# Side-chain swaps in a nanobody against a Shouchella clausii DNA-binding protein

The target was a sigma factor-like helix-turn-helix DNA-binding protein from Shouchella clausii.

Target sequence: MRIEDALSVLTENEKEIFLMHYARNLSLGQIAKYRNVKKTSVQNQLERAKRKIREQTSCSLFAFAG

Starting nanobody, numbered sequentially along the chain: EVKLVESGGGLVQPGGSLRLSCAASGSISRLFHMGWYRQTPGKQRDLVADINISGRTLYGDSVKGRFTISRDNTKNTVYLQMNSLKPEDTAVYYCYGMLYTGVQYWGQGTQVTVSS

In silico complex, binder last:
Amino acid sequence: MRIEDALSVLTENEKEIFLMHYARNLSLGQIAKYRNVKKTSVQNQLERAKRKIREQTSCSLFAFAG
Amino acid sequence: EVKLVESGGGLVQPGGSLRLSCAASGSISRLFHMGWYRQTPGKQRDLVADINISGRTLYGDSVKGRFTISRDNTKNTVYLQMNSLKPEDTAVYYCYGMLYTGVQYWGQGTQVTVSS
């Protein structure tokens, strides 16, 4: 599955957070500052993004470490 | 293919100002994020400033309040206004852009030197 297809299931906010963290190597604190929200809000949105990607790939039962 | 070209670097005295520009060219979709990193020899690139397509900004702690990032989405161009420059701002400044896919493009860099 291409990264573009995996990202298509995300909301705009989820996509931005996901890319800022994983593609740009920005910390959750930096992202929280950028979005003017609490760090926990960023963490929650990131976890939702990861869950949506897992469900799209049909790999949810085999969650891989890292 | 996207090509990023920086301009506006140079030598300036402490307290001075410079304005960097970076134009994206090529047959591309509009860039989701654009911005600037800087690097001194032997160190990793540090975030200077980032701006998304909607105009939301992020600054590195050491430049906040002194630098201002802006963009012109119709020209796929990003600008960095650097005020109150200090010797520690001396670095090669790299423009970057990121597509909605996460693919990143980098410029060749422009030297900024702040010395008394």
């Amino acid at each position: 599955m291409r990264i573009e297809d995996a990202l298509s299931v995300l909301t705009e906010n989820e996509k931005e957070i996901f890319l800022m963290h994983y593609a740009r190597n920005l910390s959750l604190g930096q992202i929280a500052k950028y979005r003017n929200v609490k760090k926990t809000s960023v963490q929650n949105q990131l976890e939702r993004a990861k869950r949506k990607i897992r469900e799209q790939t049909s790999c949810s039962l085999f969650a891989f470490a890292g | 293919e996207v090509k990023l070209v920086e301009s506006g670097g140079g030598l300036v005295q402490p307290g001075g100002s410079l304005r960097l520009s970076c134009a994206a060219s090529g047959s591309i979709s509009r860039l989701f994020h654009m911005g600037w990193y800087r690097q001194t020899p032997g160190k990793q690139r540090d975030l200077v400033a980032d701006i998304n397509i909607s105009g939301r900004t992020l600054y590195g702690d050491s430049v906040k309040g002194r630098f201002t990032i802006s963009r012109d989405n119709t020209k796929n161009t990003v600008y960095l206004q650097m005020n109150s420059l200090k010797p520690e701002d001396t670095a090669v400044y790299y423009c970057y852009g990121m597509l909605y896919t996460g693919v990143q493009y980098w410029g060749q860099g422009t030297q900024v030197t702040v010395s008394s």

All structures and binding outcomes here were computed, not measured.

## CDR2 and CDR3 along the target's helices

Round 1 swapped R56G in the binder's CDR2, and the variant showed poorer predicted binding than the template (the best design so far, here the starting one). R56 had rested against target Y34, whereas the variant had no reliable pose. Glycine may have both removed that support and loosened the loop.

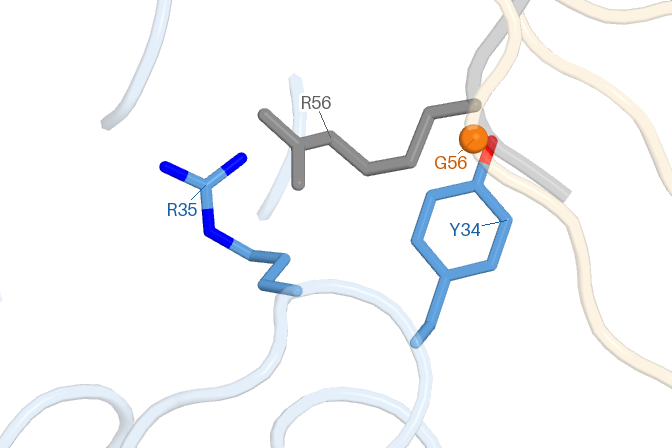
R56G beside target Y34 and R35, with the old side chain gray, the new residue orange and target residues blue. Here and below, any dashes link polar atoms that lie close in one sampled model; the discussion ignores those that don't recur across predictions.

Round 2 combined D50Y in CDR2 with G102K in CDR3, and predicted affinity sank below the template's. D50 had formed a salt bridge with target R24, while G102 only grazed target L19 and A23. The variant could not be placed with confidence. Lost charge pairing or added bulk at either site could have been responsible.

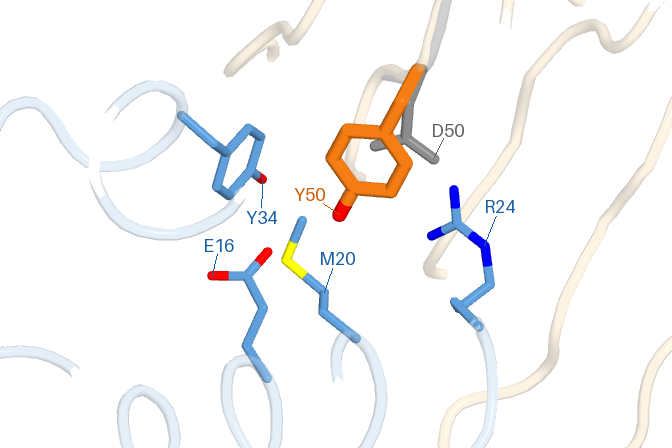
D50Y, laid onto the earlier design's pose, with target E16, M20, R24 and Y34.

In round 3, the binder bearing R56L and T101W was predicted to stick less well than the template. R56 had contacted target Y34, and T101 in CDR3 had leaned on target E4. With no dependable pose, the effects of these hydrophobic replacements remained unclear.

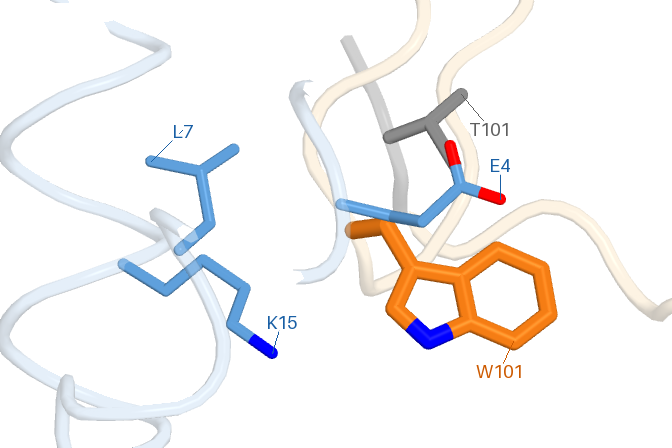
T101W near target E4, L7 and K15.

In round 4, L99I in CDR3 left predicted affinity about the same, and the template was kept. Leucine had just brushed target L19, and isoleucine made no lasting contact. The position seemed too peripheral for a change in branching to matter.

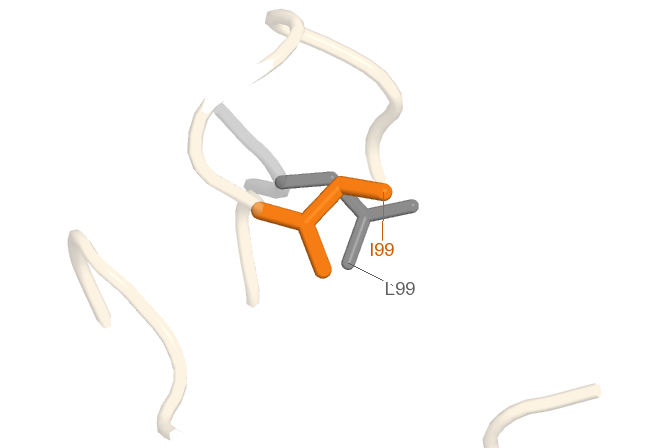
L99I, with no target residue close enough to be drawn.

Round 5 tried L58Y in CDR2, which left the binder about as potent as the template in the prediction. Tyrosine kept leucine's contact with target Y34 and also reached K33. However, binder H33 lost its packing with target M20, and binder N52 lost its hydrogen bond and packing with Y34. Gains and losses may have cancelled, and the swap was not adopted.

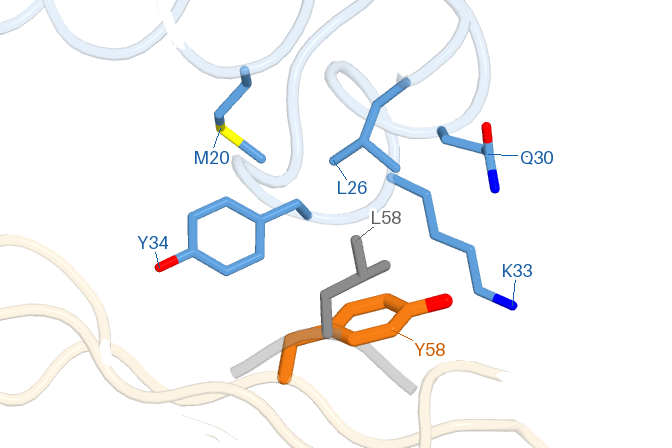
L58Y among target M20, L26, Q30, K33 and Y34.

Applied to the template in round 6, L58F with Y96L was predicted to disfavor binding. L58 had lain against target Y34, and Y96 in CDR3 had packed and hydrogen-bonded with target R24. No convincing pose emerged. Since a ring had been tolerated at 58, suspicion fell on leucine's inability to hydrogen-bond at 96, though neither swap was tested alone.

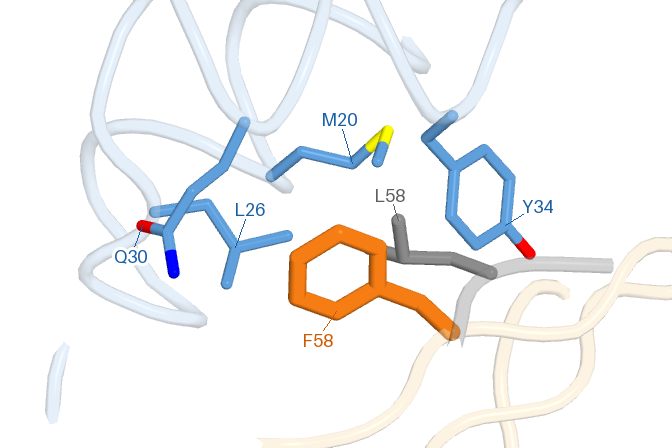
L58F near target M20, L26, Q30 and Y34.

## CDR1 and the target's E12–L19 stretch

In round 7, the F32W variant showed far better predicted binding and became the template. Phenylalanine in CDR1 had covered target E16 and L19, while tryptophan lay across E12, K15 and E16. Its broader ring probably suited the aliphatic stems of these charged helix residues.

Contacts also appeared farther away, suggesting that the binder had settled differently. Framework Y37 hydrogen-bonded to the backbone of target R24, framework L47 met target L26, and binder L58 reached target Q30.

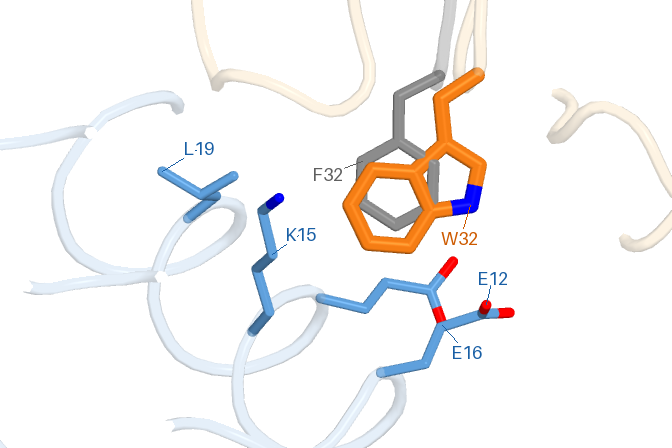
F32W against target E12, K15, E16 and L19.

## Around target A23, R24 and Y34

Round 8 made Q104M in CDR3, and predicted affinity fell below the template's. Glutamine had hydrogen-bonded to the backbone of target A23. Methionine, which cannot donate such a bond, packed against target R24 instead, and binder L58 lost touch with target Q30. The nonpolar contact was apparently a poor substitute.

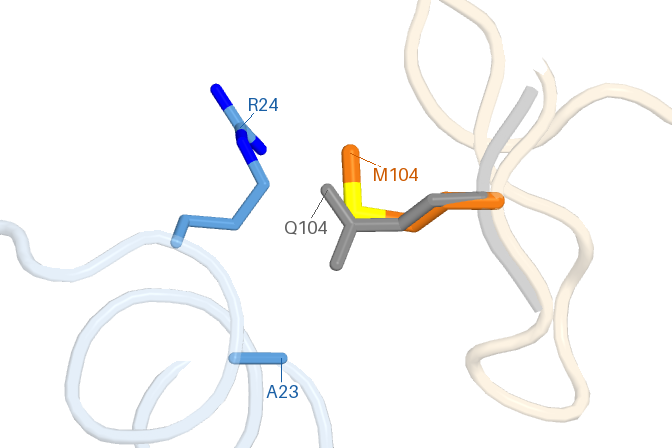
Q104M beside target A23 and R24.

In round 9, the binder bearing N52Y and Y96D was predicted to stick far worse than the template. N52 in CDR2 had hydrogen-bonded to target E16 and Y34, and Y96 to target R24. The variant's placement was unresolved. A ring at 52 might have crowded a site suited to a small amide, but the swaps changed together.

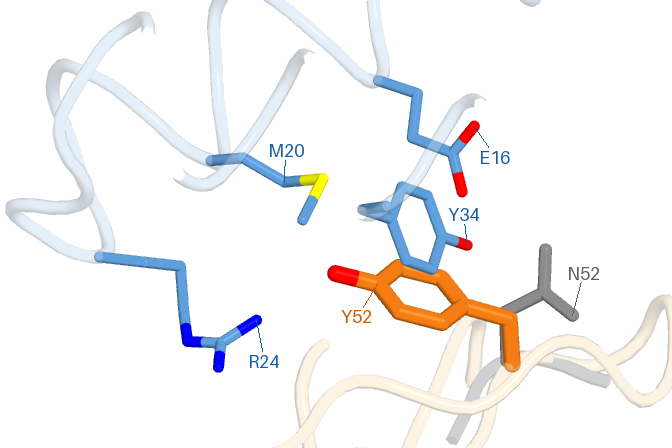
N52Y, laid onto the earlier design's pose, with target E16, M20, R24 and Y34.

In round 10, D50S with R56N sharply decreased predicted affinity, and no trustworthy pose was found. Serine could not reproduce D50's salt bridge to target R24, and asparagine offered less surface than R56 had laid against target Y34. Either loss might have mattered.

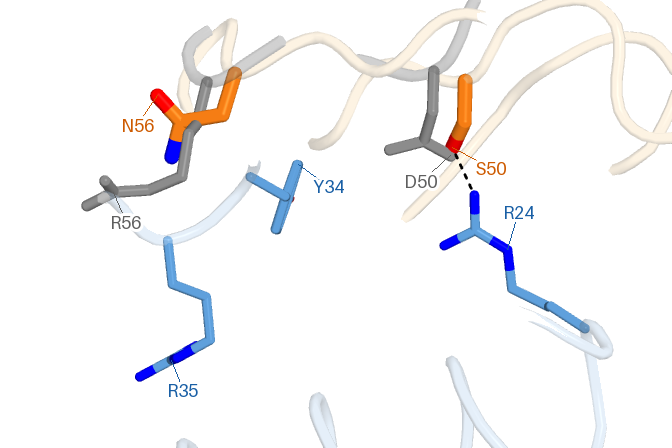
R56N and D50S with target R24, Y34 and R35.

Round 11 tested Q104R, which was predicted to render the binder far less potent than the template. Glutamine's bond to the target A23 backbone gave way to an uncertain pose. Arginine can donate hydrogen bonds, but it is longer and may have been repelled by neighboring target R24.

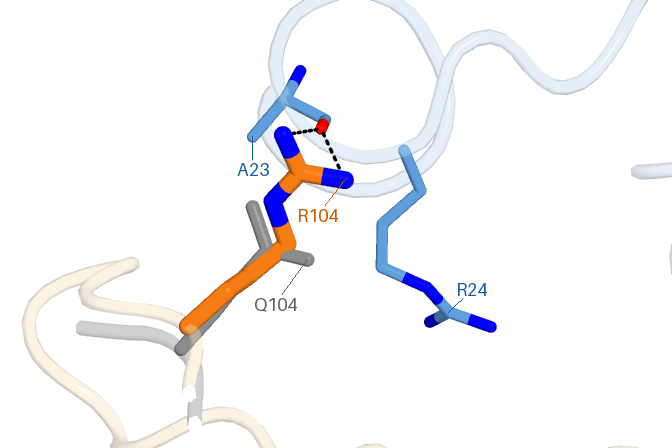
Q104R beside target A23 and R24.

Applied to the template in round 12, R56E with Y96F strongly disfavored modelled binding. E56 still packed against target Y34 but brought a negative charge close to target E16. F96 kept tyrosine's packing with target R24 without its hydrogen bond. Binder Y37 also lost its bond to the R24 backbone, although binder Y100 gained contact with target E12. Repulsion and lost hydrogen bonding were both plausible causes.

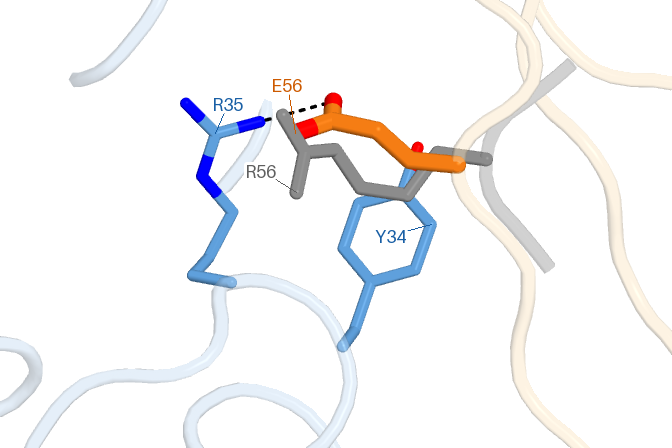
R56E near target Y34 and R35.

In round 13, the Q104Y variant showed poorer predicted binding than the template. Tyrosine gave up the bond to target A23 and found no stable partner. Elsewhere, binder H33 lost contact with target M20, binder L58 with target Q30, and binder D61 lost a salt bridge to target K33. Taken with methionine and arginine, this suggested that the site suited glutamine's particular reach and neutral amide.

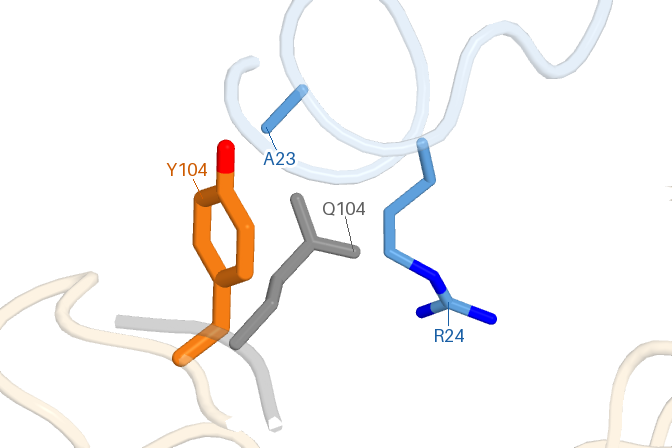
Q104Y beside target A23 and R24.

## Across the three loops

Round 14 paired W32K with D50Y, and predicted affinity dropped far below the template's. The swaps removed the ring spanning target E12, K15 and E16, along with the carboxylate paired with target R24. No credible pose remained. Nearby glutamates might have welcomed a lysine, but any such benefit was not evident in this combination.

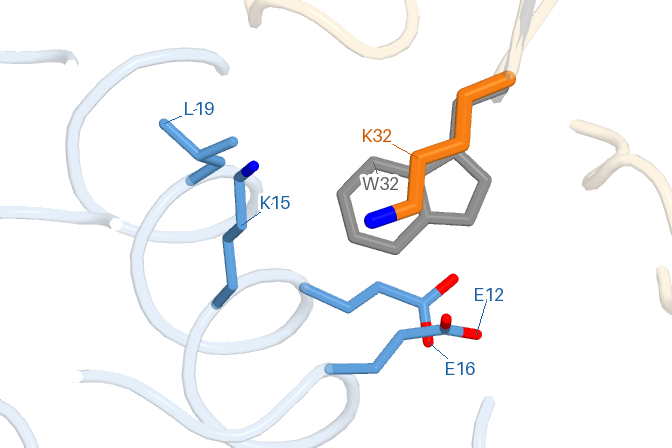
W32K, laid onto the earlier design's pose, with target E12, K15, E16 and L19.

In round 15, the binder bearing T57I and Y96D was predicted to stick better than the template and replaced it. Position 57 in CDR2 only skimmed target Y34, before and after. D96 exchanged tyrosine's hydrogen bond and packing for a salt bridge with target R24, and binder Q104 gained a hydrogen bond to the same arginine.

Charge pairing was a plausible explanation, though a contribution from I57 could not be excluded. Y96D had also been present in round 9, which pointed toward N52Y, or that particular combination, as the trouble there.

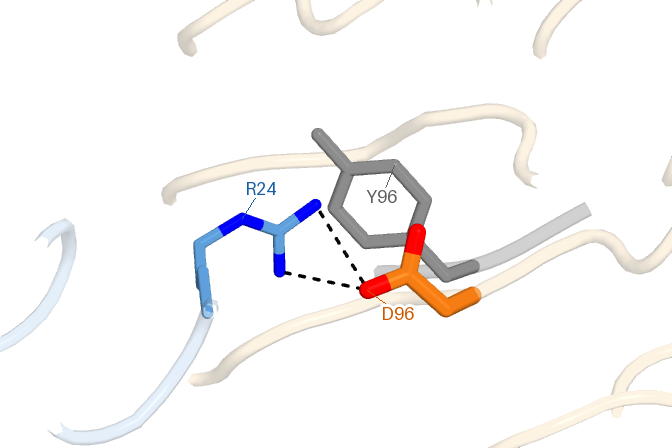
Y96D beside target R24.

In round 16, L58A increased predicted affinity and was carried forward. Leucine had touched target Q30 and Y34, whereas alanine kept only Y34. Binder H33 lost its packing with Y34, the salt bridge from binder D61 to target K33 disappeared, and binder K64 came close to the like-charged K33. These contacts did not explain the gain. With tyrosine roughly neutral earlier, bulk at 58 appeared unnecessary.

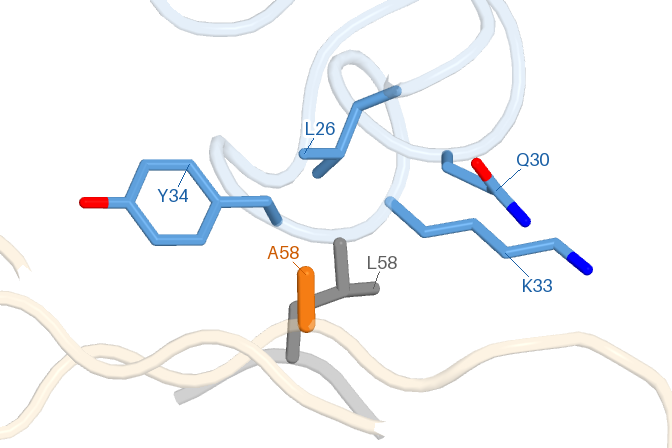
L58A near target L26, Q30, K33 and Y34.

## The complex and the target's preferences

The best design carried F32W, T57I, L58A and Y96D. Its predicted binding was far better than the starting design's, and its interface was modelled with confidence.

Final sequence: EVKLVESGGGLVQPGGSLRLSCAASGSISRLWHMGWYRQTPGKQRDLVADINISGRIAYGDSVKGRFTISRDNTKNTVYLQMNSLKPEDTAVYYCDGMLYTGVQYWGQGTQVTVSS

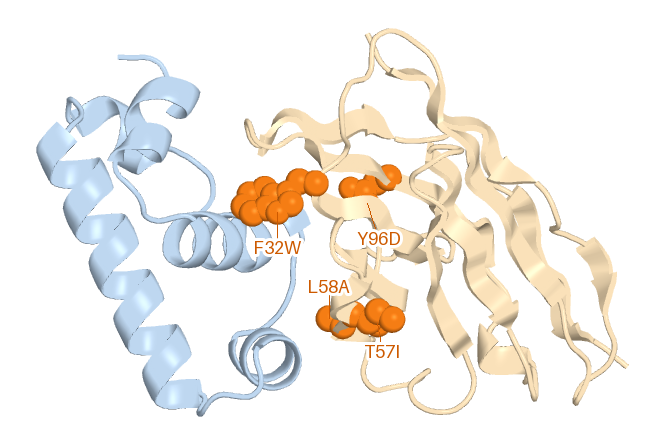
The whole final complex, with the target pale blue, the binder pale orange and side chains that differ from the start as orange spheres.

The predictions favored a broad aromatic at binder position 32, lying across target E12, K15 and E16. They also favored acidic and polar partners around target R24: salt bridges from D50 and D96, a bond from Y37 to its backbone, and Q104 linking it with the A23 backbone.

Target E16 took hydrogen bonds from binder H33 and N52, while target Y34 was held by N52, R56 and a small A58. Binder M98 against target L19 and R24, and binder L47 against target L26, supplied hydrophobic packing, though neither was varied.

The clearest thing to avoid was replacing Q104 with methionine, tyrosine or especially arginine. The predictions also favored keeping R56, and in particular keeping glycine out of that position. Evidence from paired swaps argued more tentatively against an acid at 56, a ring at 52, lysine at 32, a nonpolar residue at 96 and loss of the carboxylate at 50.